# Mutating a nanobody against an archaeal MoaD/ThiS family protein

The target was a MoaD/ThiS family protein from Candidatus Bathyarchaeota archaeon.

Target sequence: MDKYCKHFIVVKFMAILRRTALRPIILFDINEIKLKDLIKIIVLMSNQEFNKRFVFNNLLSSDILVFINGVEIGVLNGLDTILKQGDEVIFLPVVHGGGRSYLIPL

Starting nanobody, numbered sequentially: QVQLQESGGGLVQAGGSLRLSCAASGSINSDDVMGWYRQAPGKQRELVAVILSGIIIKADSVKGRFTISRDNAKNTVYLQMDSLRPEDTAVYYCNALDFEQDIDKYWGQGTQVTVSS

Every structure and outcome here was computed, and none was measured in an experiment.

## Round 1: G35E

The G35E variant was predicted to bind far less tightly than the baseline, here the starting nanobody. G35, in CDR1, had only grazed target L44, and the variant had no reliable pose. Glutamate probably put bulk and charge beside a hydrophobic side chain with room for neither.

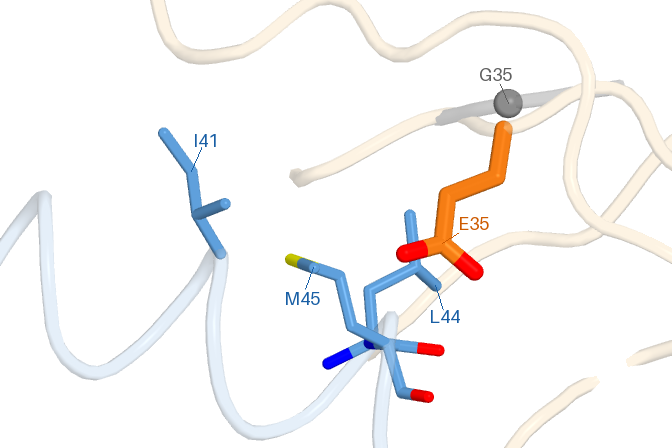
G35E overlaid on the earlier pose near target I41, L44 and M45, with the old side chain gray, the new one orange and target residues blue. In every panel, a dashed line is a polar contact in that particular model; the text goes by what most predictions agree on, which may be fewer bonds.

## Round 2: L97Y

Predicted engagement of the target waned with L97Y. The CDR3 leucine had rested against K40 and V43 on a target helix, whereas the tyrosine variant could not be placed confidently. A rigid ring may have fitted that surface poorly.

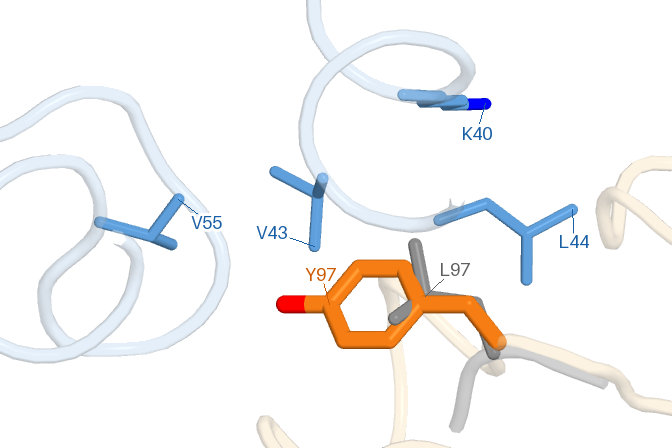
L97Y with target K40, V43, L44 and V55.

## Round 3: F99Y

Against the baseline, F99Y likely lost on predicted binding. F99, in CDR3, had touched target K40 and N58 and made a backbone hydrogen bond to N58. One added hydroxyl left the pose uncertain, perhaps because the ring's tip had no spare room.

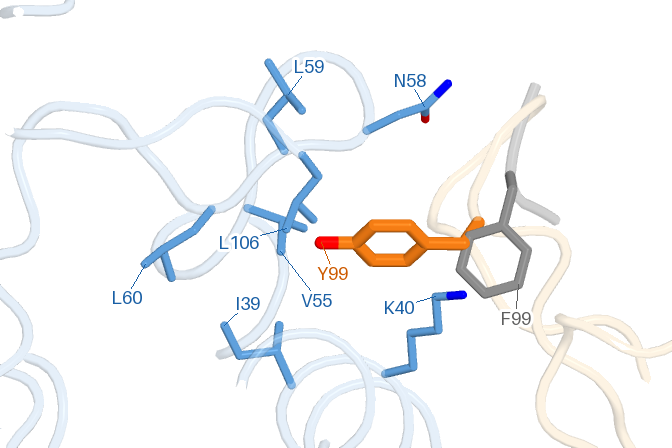
F99Y with target K40, V55, N58 and L59.

## Round 4: M34F+E100Y

With M34F+E100Y, computed affinity was roughly preserved. CDR1 residue 34 only brushed target L44 before and after. In CDR3, E100's backbone hydrogen bond to target N58 gave way to a glancing contact between Y100 and target K40, and binder N95 lost its packing against target L44. Those lost contacts seemed dispensable, but the pair was not kept.

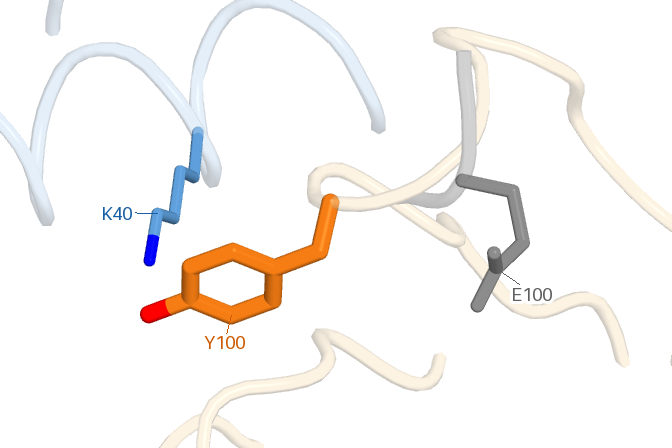
E100Y near target K40, with the old binder overlaid on the new pose.

## Round 5: L97Q

The modelled complex with L97Q was far weaker than the baseline. Leucine's contacts with target K40 and V43 gave way to an unsettled pose. Glutamine is similar in size but polar, suggesting that valine and the aliphatic stem of lysine needed a hydrophobic partner.

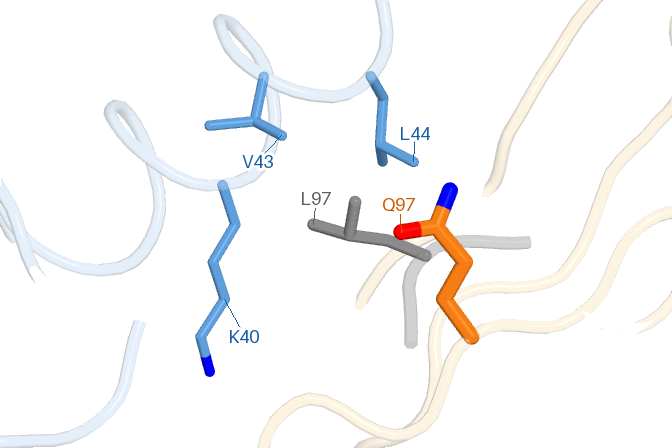
L97Q with target K40, V43 and L44.

## Round 6: I55T

Predicted engagement intensified with I55T, which became the baseline. Threonine kept this CDR2 position's contacts with target I30 and I33, while binder I103 gained packing against target N51. Threonine retains isoleucine's branching but is smaller and more polar, which may have let the nanobody settle differently.

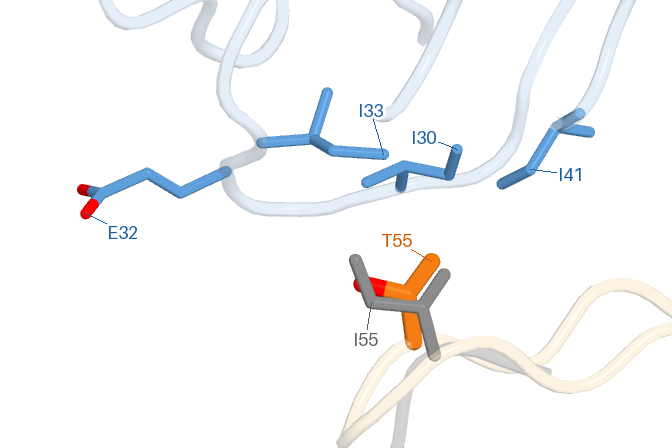
I55T with target I30, E32, I33 and I41.

## Round 7: K105M

Against the new baseline, K105M likely tied on predicted binding and was set aside. The CDR3 lysine had hydrogen-bonded to the backbone of target L44 and S46 and lain against L44; methionine kept only the packing. Binder T55 gained contact with target I41, and binder L97 with target L44, possibly offsetting the lost bonds.

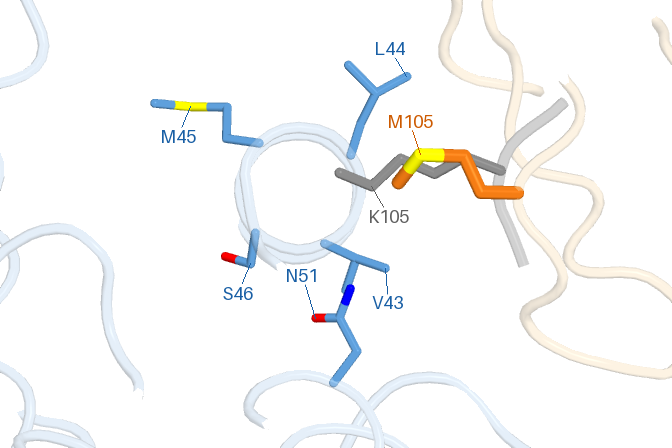
K105M with target V43, L44, M45, S46 and N51.

## Round 8: G35N+I57Y+F99L

With G35N+I57Y+F99L, computed affinity fell sharply, and no dependable pose emerged. Binder G35 had skimmed target L44, I57 in CDR2 had covered target F28, I30 and I41, and F99 had met target K40, V43 and N58. Crowding at 35 would echo round 1, but any of the three could have been responsible.

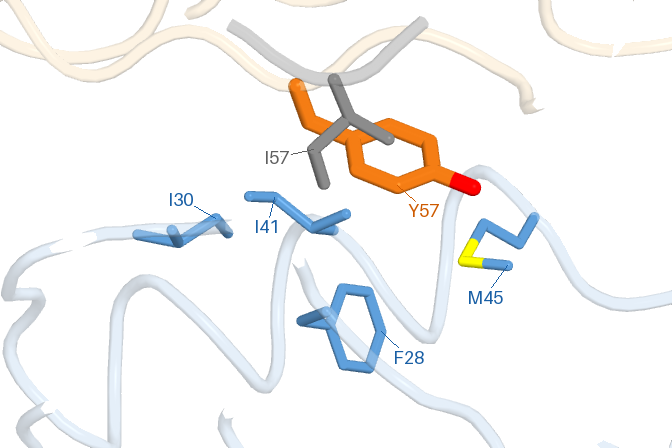
I57Y with target F28, I30, I41 and M45.

## Round 9: D31S+V33P+I103V

The D31S+V33P+I103V variant was predicted to bind more tightly and became the baseline. In CDR1, D31 had scarcely reached target K40, whereas S31 made a backbone hydrogen bond to it. V33 had by then touched only target L44; P33 touched K40 too. In CDR3, V103 kept target V55 but lost N51.

Binder D32 also gained a salt bridge with target K40, while binder L52 lost contact with that lysine. Proline may have stiffened CDR1 in a useful shape, though no mutation was tested alone.

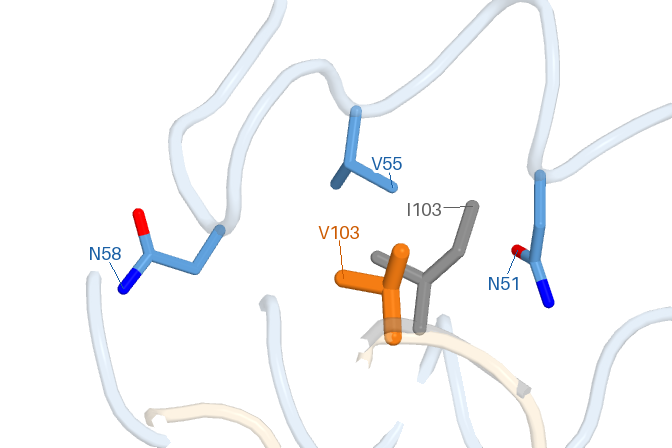
I103V with target N51, V55 and N58.

## Round 10: L52K+L97V

Predicted engagement waned severely with L52K+L97V, leaving no trustworthy pose. L52, in CDR2, had packed against target D37 and I41, and L97 against target K40 and V43. Lysine might have paired with D37, but also brought positive charge near K40, while valine shortened the reach of position 97. Their effects could not be separated.

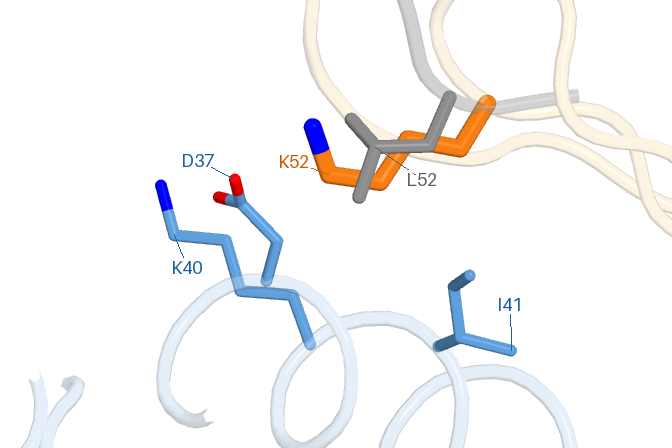
L52K with target D37, K40 and I41.

## Round 11: P33I+I57M

Against the baseline, P33I+I57M likely lost heavily on predicted binding. Binder P33 had sat against target K40 and L44, and I57 against target F28, I30 and I41; the variant had no clear placement. Both replacements were hydrophobic, so shape or loop rigidity presumably mattered at one or both sites.

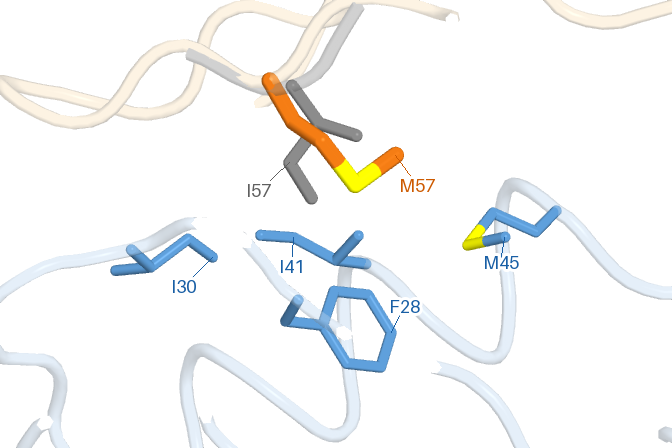
I57M with target F28, I30, I41 and M45.

## Round 12: N29T+F99T

With N29T+F99T, computed affinity climbed, giving a new baseline. CDR1 residue 29 had no stable target contact in either form. F99 had touched target K40, V55 and N58, while T99 kept only K40.

Binder V103 gained a backbone-to-backbone hydrogen bond with target N57, L52 regained target K40, and L97 added target L44, although binder D32's salt bridge disappeared. Removing the ring may have let CDR3 sit closer, but a contribution from N29T could not be excluded.

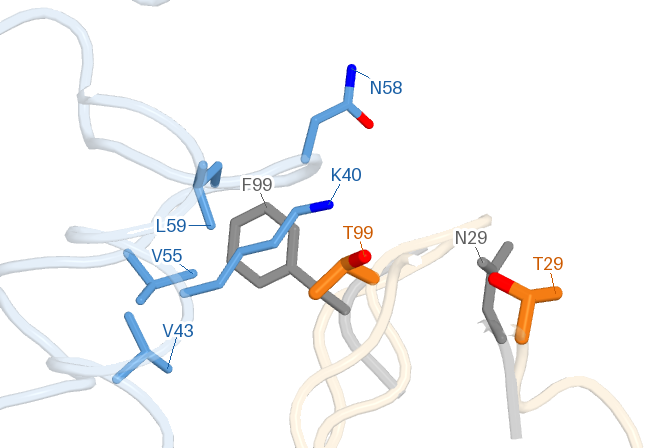
F99T and N29T, with target K40, V43, V55, N58 and L59.

## Round 13: L52Y

The modelled complex with L52Y was much weaker than the baseline. Tyrosine kept leucine's contacts with target D37, K40 and I41 and added a hydrogen bond to D37. Binder Y37 also gained one to the backbone of target M45.

However, binder S31 lost its bond to target K40, V50 lost target I41, and T55 lost target I33. The larger ring probably displaced its neighbours, costing more than the new bonds returned.

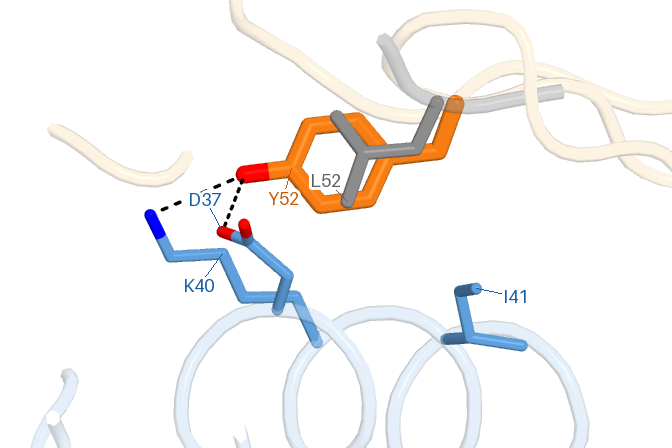
L52Y with target D37, K40 and I41.

## Round 14: G35M+N95V+A96P

Predicted engagement dropped steeply with G35M+N95V+A96P, and the pose became unreliable. All three binder positions had bordered target L44, with CDR3's N95 packed against it and G35 and A96 just grazing it. Methionine could have crowded that leucine, or the other mutations could have distorted the base of CDR3.

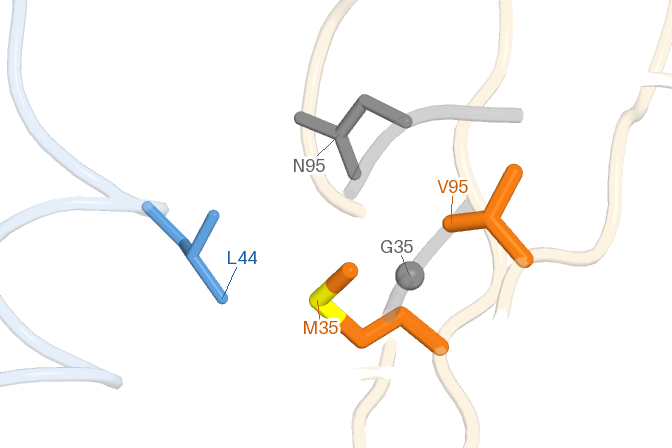
G35M and N95V with target L44.

## Round 15: G35S+L97F

Against the baseline, G35S+L97F likely lost by a wide margin on predicted binding. S35 pressed against target L44, which glycine had only brushed, and F97 retained leucine's contacts with target K40, V43 and L44. Yet binder N95 lost target L44, and V103 lost its backbone bond with target N57. Added bulk at either site may have shifted CDR3.

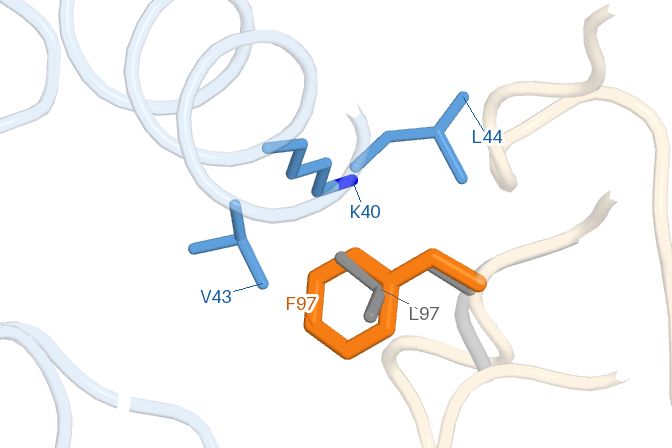
L97F with target K40, V43 and L44.

## Round 16: S31T+L52S+L97W

With S31T+L52S+L97W, computed affinity plunged, and no convincing pose remained. Binder S31 had hydrogen-bonded to target K40, while L52 and L97 together had covered target D37, K40, I41, V43 and L44. Shrinking one leucine and enlarging the other plausibly spoiled that fit, though S31T could also have contributed.

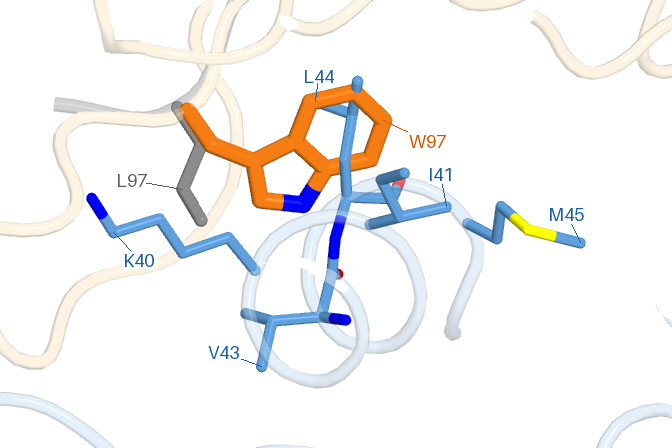
L97W overlaid on the earlier pose with target K40, I41, V43, L44 and M45.

## What this target wants from a binder

The best design came from round 12 and carried N29T+D31S+V33P+I55T+F99T+I103V. It was predicted to bind far better than the starting nanobody, with a confidently modelled interface.

Final nanobody: QVQLQESGGGLVQAGGSLRLSCAASGSITSSDPMGWYRQAPGKQRELVAVILSGTIIKADSVKGRFTISRDNAKNTVYLQMDSLRPEDTAVYYCNALDTEQDVDKYWGQGTQVTVSS

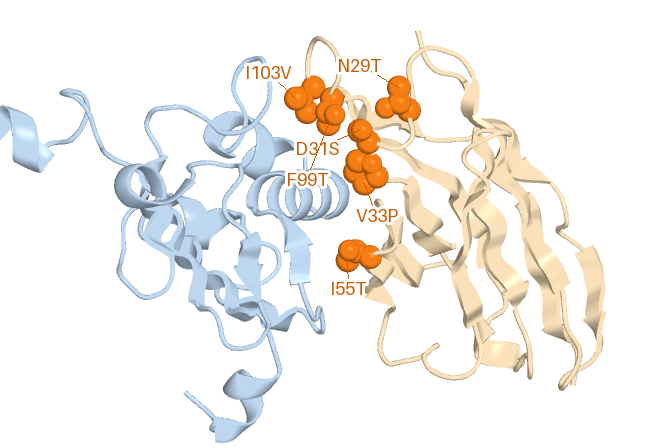
The final complex, with the target pale blue, the binder pale orange and side chains that differ from the start as orange spheres.

The predictions favored a close fit around the target helix bearing K40 and L44. Binder L52 and L97 flanked it, and every variant replacing either leucine fared worse, whether singly or in combination. P33, V50 and N95 added compact packing, S31 bonded to K40 through its backbone, and framework Y37 and L47 met the target's L44 backbone and M45, respectively. Glycine looked safest at binder position 35, although only glutamate was tried there alone. Position 105 accepted lysine or methionine.

Beyond the helix, the predictions favored threonine at binder position 55 against target I30 and I33, and retaining hydrophobic I57 against target F28 and I30. Smaller, branched T99 and V103, each introduced with other mutations, suited the CDR3 side, where V103 met the target loop spanning V55 to L59.

The modelling argued against aromatic bulk at binder positions 52 and 97, a polar replacement at 97, tyrosine at 99, filling the space at 35, and gaining a hydrogen bond at the expense of the surrounding fit.